Engineer: The target is a bacterial DUF4365 domain-containing protein: MIDFIKSELKTFDLELTSKQNGREGVDFLIGDNQLYLKSIDLDTTQRSIKIAKQDLGELRDKLFVALILIIDKEPKVVYLIPSKNLSQSDSNIFIENNVSLMPSLSNWEIKVSSNTIQELIKYALENMTDKLKS

The starting nanobody, numbered sequentially like the target, is: QVQLQESGGGLVQSGGSLRLSCAASRNIFSLYTMGWYRQAPGNQRELVASITSDGTTNYVDSVKGRFTISRDIAENTVYLQMNSLNPEDTAVYYCKGSQNFGRPLEEYWGKGTQVTVSS

Predicted structure:
Amino acid sequence: MIDFIKSELKTFDLELTSKQNGREGVDFLIGDNQLYLKSIDLDTTQRSIKIAKQDLGELRDKLFVALILIIDKEPKVVYLIPSKNLSQSDSNIFIENNVSLMPSLSNWEIKVSSNTIQELIKYALENMTDKLKS
Amino acid sequence: QVQLQESGGGLVQSGGSLRLSCAASRNIFSLYTMGWYRQAPGNQRELVASITSDGTTNYVDSVKGRFTISRDIAENTVYLQMNSLNPEDTAVYYCKGSQNFGRPLEEYWGKGTQVTVSS
């Protein structure tokens, strides 16, 4: 999975590095940009991922969710989603789940289904490289 | 790797019906467009019918009203109900699965099943 995203980034002359004091396999850097790495196994029935709000921290310009799609037991696609897009209202892709009785369970949800894939394609790595280089 | 296996082909008289089945080795139908294609000798393989991951169907004009594509997501199977068959429907019928995730993707093809319509 990490080797997959490193290889994909290298085709655009971008280097993935580990974040100092970051969570292993989760927190990475591309220059000044921070990535939160997450995968979804589409060979299962899973069609969304959830990221605890406390795990992602403040949504900001230099923070991206790197979502890797696993298809046929292999990583095939990476989407780079600006963290600020997670809070978009009226999105059929990005859902905010607030758990008032247990705030530590509050999360950002990203749907990966037949209804959302066409919207997610705009976050494909080849479409997002300019946002990483600036 | 996903494997597609067609069944239900055979010999039928003109005006008859057949139901083709295509079983997938994995649960792909919730994300993939499935289709039936056919190829008669000396011709190019042509689309017959498709069903998108959200259930939207499409048919080539020559089969509209006679053929129906459907699926059973729980059984990982797509079907082609073929009614009012005529000799021009004689071909090898192939099942295909594909999806665009923003990159060129592998297409999955079955090995085909022969449909022969006698006059």

Analyst: Every structure here, and every gain, loss or tie, is computed rather than measured.

Engineer: In the nanobody's CDR3, Phe101 packs against target Ile71, Val77 and Ile117, and its backbone hydrogen-bonds to Tyr79. Is predicted binding worse or better with p.Phe101Met?

Analyst: Worse, with no reliable placement on the target. This hydrophobic patch probably suits a rigid ring better than a flexible chain.

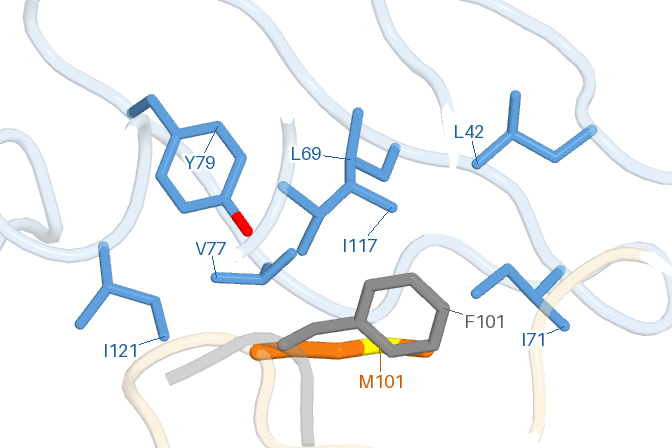
Substitution p.Phe101Met near target Ile71, Val77 and Ile117, with the old side chain gray, the new orange and target residues blue. These views use one predicted model apiece and draw its polar contacts as dashes; only those that persist from model to model count as bonds in the text.

Engineer: Explain what p.Asn100Val/p.Tyr108Lys does in CDR3.

Analyst: Asn100 grazes target Ile117, Gln118 and Ile121, while Tyr108 brushes target Asp72. The pair impairs predicted binding and leaves the pose uncertain. Either substitution could be responsible.

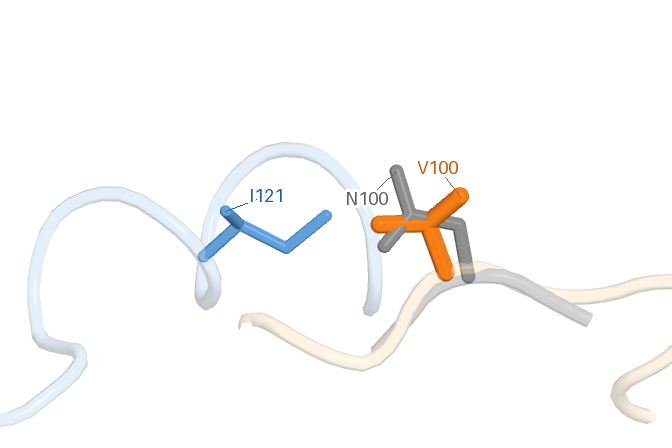
Substitution p.Asn100Val beside target Ile121.

Engineer: Gly102 in CDR3 only skims target Ile121 and Glu126. Is p.Gly102Phe predicted to be better, worse or the same?

Analyst: Worse, and no dependable pose emerges. The loop may need glycine's flexibility or lack room for a ring.

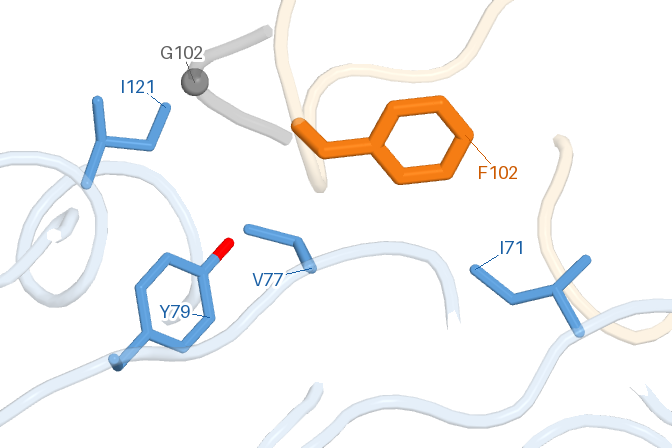
Substitution p.Gly102Phe near target Ile71, Val77, Tyr79 and Ile121.

Engineer: Pro104, also in CDR3, has no lasting target contact. Is binding worse or better with p.Pro104Phe?

Analyst: Better, by prediction, so this becomes the baseline. Phe104 packs against target Ile71, Lys76 and Val77, probably covering greasy strand surface that proline leaves unused. The binder's Arg103 shifts its packing from target Val77 to Glu126.

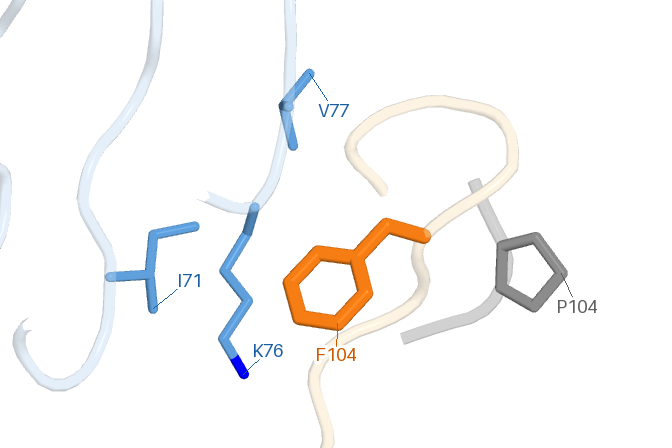
Substitution p.Pro104Phe with target Ile71, Lys76 and Val77.

Engineer: What does p.Asp54Ala do in CDR2?

Analyst: Asp54 only brushes target Asn115. The substitution leaves predicted binding about unchanged, and the baseline stays. Alanine grazes target Ser114 and Asn115, so the carboxylate seems to contribute little.

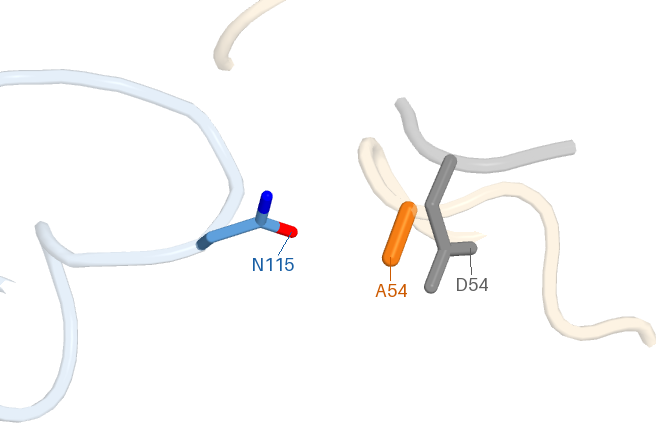
Substitution p.Asp54Ala beside target Asn115.

Engineer: Thr33 in CDR1 makes no consistent target contact. How does p.Thr33Trp compare with the baseline?

Analyst: It is predicted to be far better and is carried forward. Trp33 makes no consistent contact either. Elsewhere, binder Ile28 now packs on target Leu42 and Ile71, and Asn27 hydrogen-bonds to the target's Asp43 backbone, while the salt bridge from Arg26 to target Asp72 disappears. Tryptophan may reshape the loops, but the contacts don't explain so large a gain.

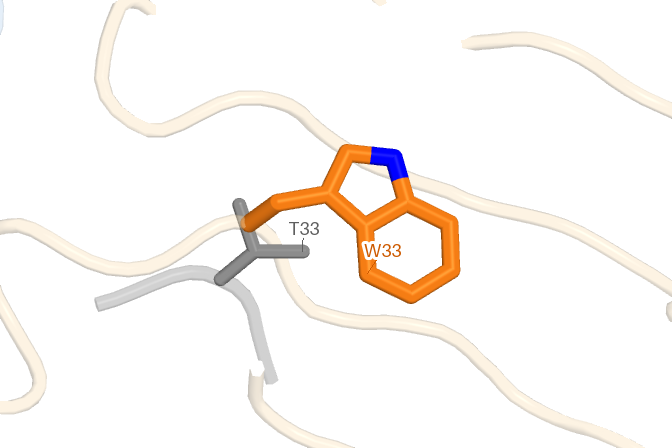
Substitution p.Thr33Trp, with no target residue close enough to draw.

Engineer: Ser30 in CDR1 hydrogen-bonds to target Arg47. Is predicted binding worse or better with p.Ser30Pro?

Analyst: Far worse. Proline merely grazes target Arg47 and Ser114. Losing the hydroxyl and constraining the backbone may both be costly in this version of the nanobody.

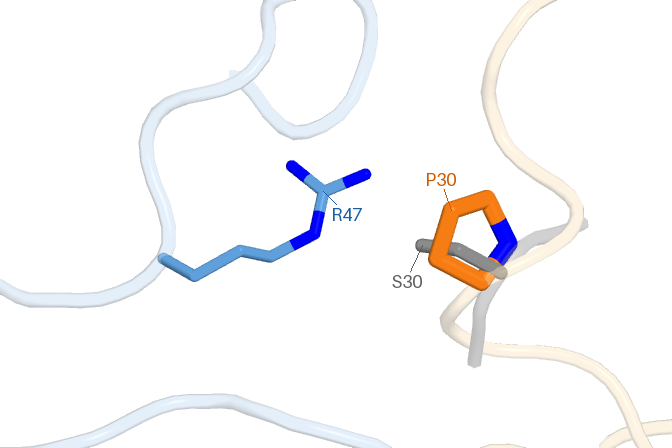
Substitution p.Ser30Pro beside target Arg47.

Engineer: Explain what p.Arg26Trp/p.Ser53Lys does.

Analyst: Arg26 in CDR1 currently forms a salt bridge with target Asp43 and packs on Asp72. Ser53 in CDR2 rests against target Ser114 and hydrogen-bonds to its backbone. Changing both impairs modelled binding. Trp26 finds no stable partner, while Lys53 hydrogen-bonds to Ser114 and packs on target Asn115. The lost charge pair may matter, but the two effects can't be separated.

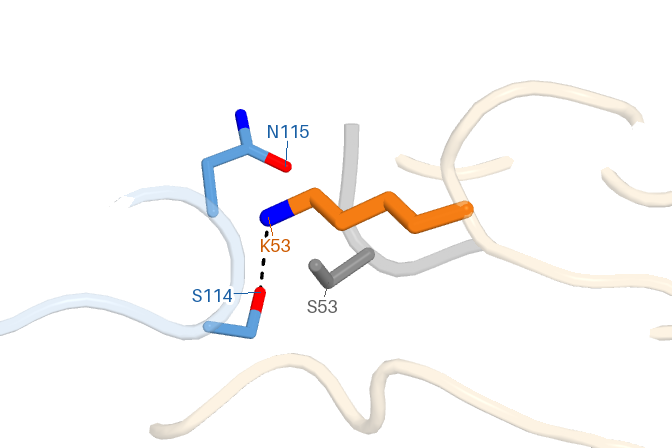
Substitution p.Ser53Lys with target Ser114 and Asn115.

Engineer: Is p.Asp54Glu/p.Phe101Asp better, worse or the same as the baseline?

Analyst: Asp54 skims target Ser114 and Asn115, while Phe101 now sits against target Leu42, Leu69, Ile71 and Ile117. The prediction is far worse, with no trustworthy pose. Burying a charge in that hydrophobic patch is the likelier cause, though neither substitution appears alone.

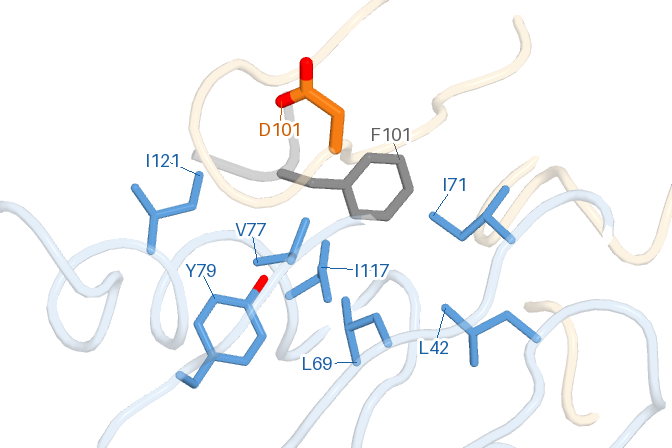
Substitution p.Phe101Asp amid target Leu42, Leu69, Ile71 and Ile117.

Engineer: Asn100 now packs on target Ile121. Is binding worse or better with p.Asn100Gly?

Analyst: Far worse in the model, which can't settle on a pose. Glycine removes that packing and may loosen the backbone next to Phe101. The earlier valine variant also fared poorly, so asparagine's particular shape or polarity may matter.

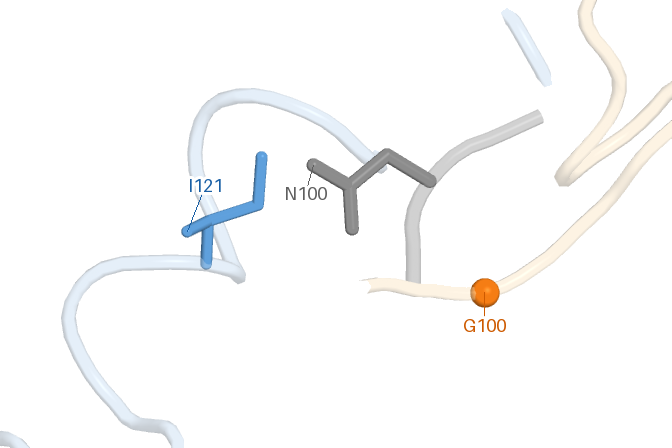
Substitution p.Asn100Gly beside target Ile121.

Engineer: What does p.Ser30Ile/p.Arg103Asn do?

Analyst: Ser30 has its hydrogen bond to target Arg47. Arg103 in CDR3 forms a salt bridge with target Glu8, packs on Phe12 and Glu126, and hydrogen-bonds to Glu126 through the backbone. The pair greatly impairs predicted binding. Ile30 just brushes target Ser114, and Asn103 manages only a hydrogen bond to Glu8. Both sites lose interactions, so both may contribute.

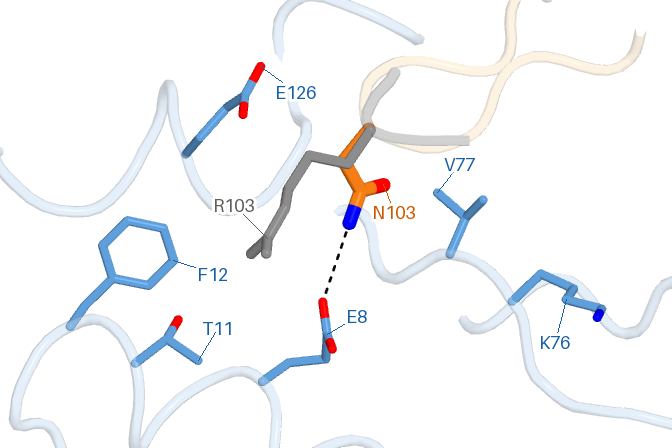
Substitution p.Arg103Asn near target Glu8, Phe12 and Glu126.

Engineer: Ile28 in CDR1 lies against target Leu42 and Ile71. Is p.Ile28Tyr predicted to be better, worse or the same?

Analyst: About the same, so isoleucine stays. Tyrosine keeps that packing, extends it to target Asp43 and Asp72, and adds hydrogen bonds to Asp72 and, backbone to backbone, Leu42. These may only repay the cost of displacing water from polar groups.

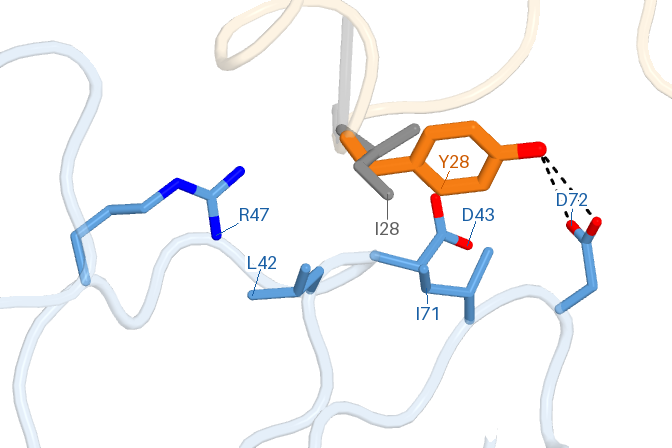
Substitution p.Ile28Tyr with target Leu42, Asp43, Ile71 and Asp72.

Engineer: Is binding worse or better with p.Ser30Pro/p.Glu106Met?

Analyst: Ser30 still bonds to target Arg47. Glu106 in CDR3, originally paired with target Lys76, no longer has a steady partner. Predicted binding is better, and both substitutions join the baseline. Pro30 grazes target Arg47 and Ser114, and Met106 brushes target Ile71. CDR1 rearranges: Phe29 gains packing on target Leu42, Arg47 and Ser113, while Arg26 and Asn27 lose their bonds to target Asp43.

Proline alone was far worse on the same baseline, so Met106 makes the difference, perhaps by removing an unpaired charge near hydrophobic surface. Whether proline helps alongside it is unknown.

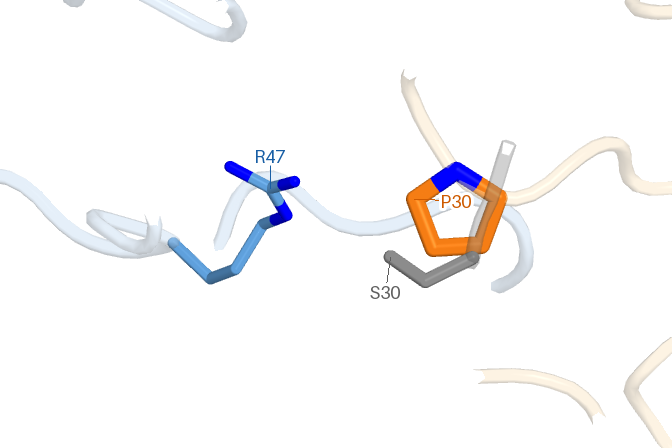
Substitution p.Ser30Pro next to target Arg47.

Engineer: Phe29 now nestles among target Leu42, Arg47, Ser113, Ser114 and Ile117. Explain what p.Phe29Leu does.

Analyst: It impairs predicted binding. Leucine retains only Arg47 and Ser113. It probably lacks the breadth and flat face needed to span this site.

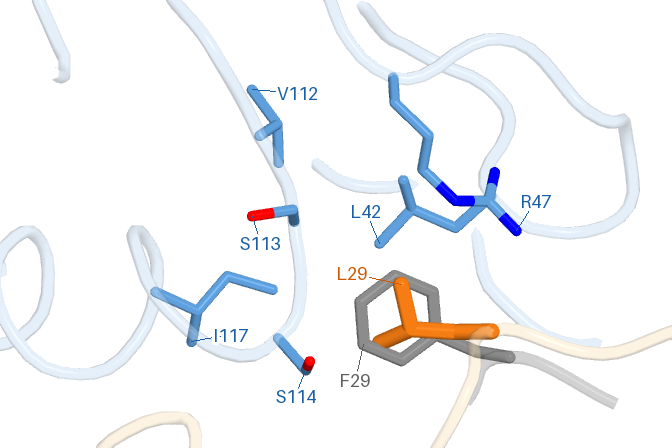
Substitution p.Phe29Leu among target Leu42, Arg47, Ser113 and Ile117.

Engineer: Arg103 now forms salt bridges with both target Glu8 and Glu126, and packs on Phe12. How does p.Arg103Ser compare with the baseline?

Analyst: It is predicted to be worse. Serine only skims target Lys76, Val77 and Glu126. Like asparagine, it is short and neutral, which suggests this acidic site wants reach and positive charge.

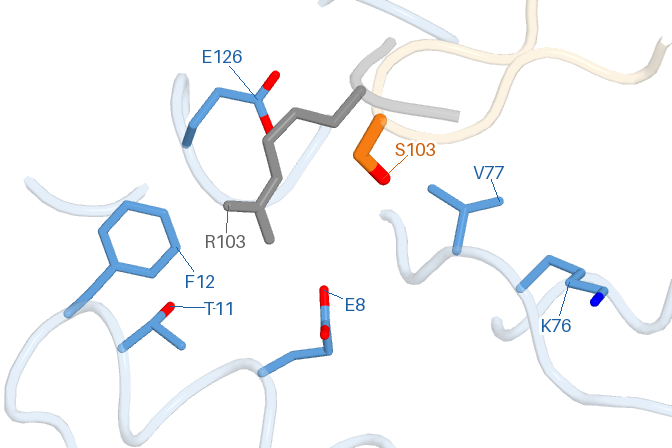
Substitution p.Arg103Ser near target Glu8, Phe12 and Glu126.

Engineer: Phe29 spans its site from target Leu42 to Ile117, and Gly102 grazes target Ile121 and Glu126. Is predicted binding worse or better with p.Phe29Met/p.Gly102Val?

Analyst: Worse. Met29 keeps only target Ser114. Val102 packs on target Ile121 and Ala124, but binder Asn100 loses Ile121, and Arg103 loses its backbone bond to Glu126. The missing ring, a crowded CDR3 or both could be responsible.

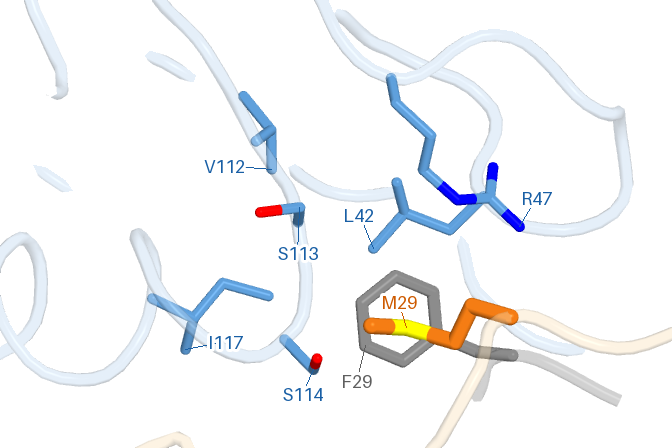
Substitution p.Phe29Met among target Leu42, Arg47, Ser114 and Ile117.

Engineer: What does p.Phe29Val/p.Tyr32Phe do in CDR1?

Analyst: Phe29 has that same broad footprint, and Tyr32 packs on target Ser114 and Gln118. The pair impairs modelled binding. Phe32 keeps both partners, whereas Val29 hardly reaches target Leu42 and Arg47. Position 29 is the likelier cause, consistent with leucine, though this variant doesn't isolate it.

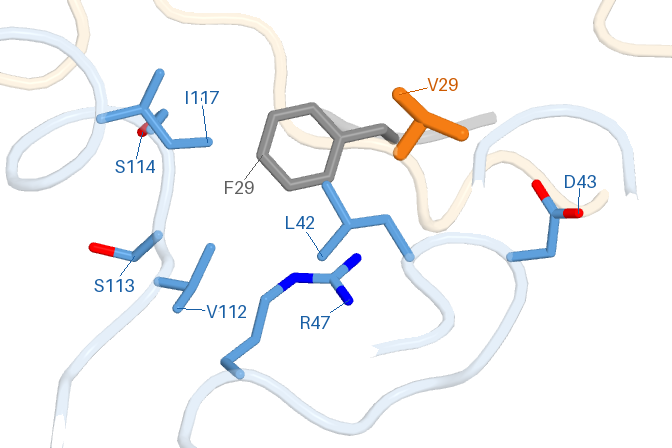
Substitution p.Phe29Val near target Leu42, Arg47 and Ile117.

Engineer: Which design is best overall?

Analyst: The one carrying p.Ser30Pro/p.Thr33Trp/p.Pro104Phe/p.Glu106Met, predicted to bind far better than the start, with a confidently modelled interface: QVQLQESGGGLVQSGGSLRLSCAASRNIFPLYWMGWYRQAPGNQRELVASITSDGTTNYVDSVKGRFTISRDIAENTVYLQMNSLNPEDTAVYYCKGSQNFGRFLMEYWGKGTQVTVSS

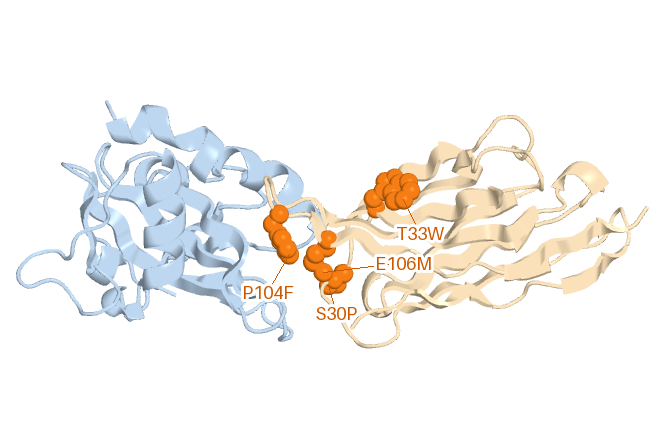
The whole final complex, with the target pale blue, the binder pale orange and side chains that differ from the start as orange spheres.

Engineer: What does this target want from a binder?

Analyst: The predictions favor aromatic rings at three binder positions: Phe101 against target Leu69, Ile71, Val77 and Ile117; Phe104 over target Ile71, Lys76 and Val77; and Phe29 between the target's Leu42 and Arg47 loop and its Ser113 to Ile117 stretch. They also favor a long, positive side chain at 103, bridging target Glu8 and Glu126.

Around these, they support keeping Asn100 against target Ile121 and glycine at 102. Tyr32 and Ser53 meet the target around Ser114, though neither is varied alone. Trp33 and, alongside Pro30, Met106 are favored despite little direct contact, while positions 28 and 54 tolerate some change.

They argue against non-aromatic residues at 29 or 101, especially a charge at 101, and against short neutral residues at 103, bulk at 102, glycine at 100, and Pro30 without Met106.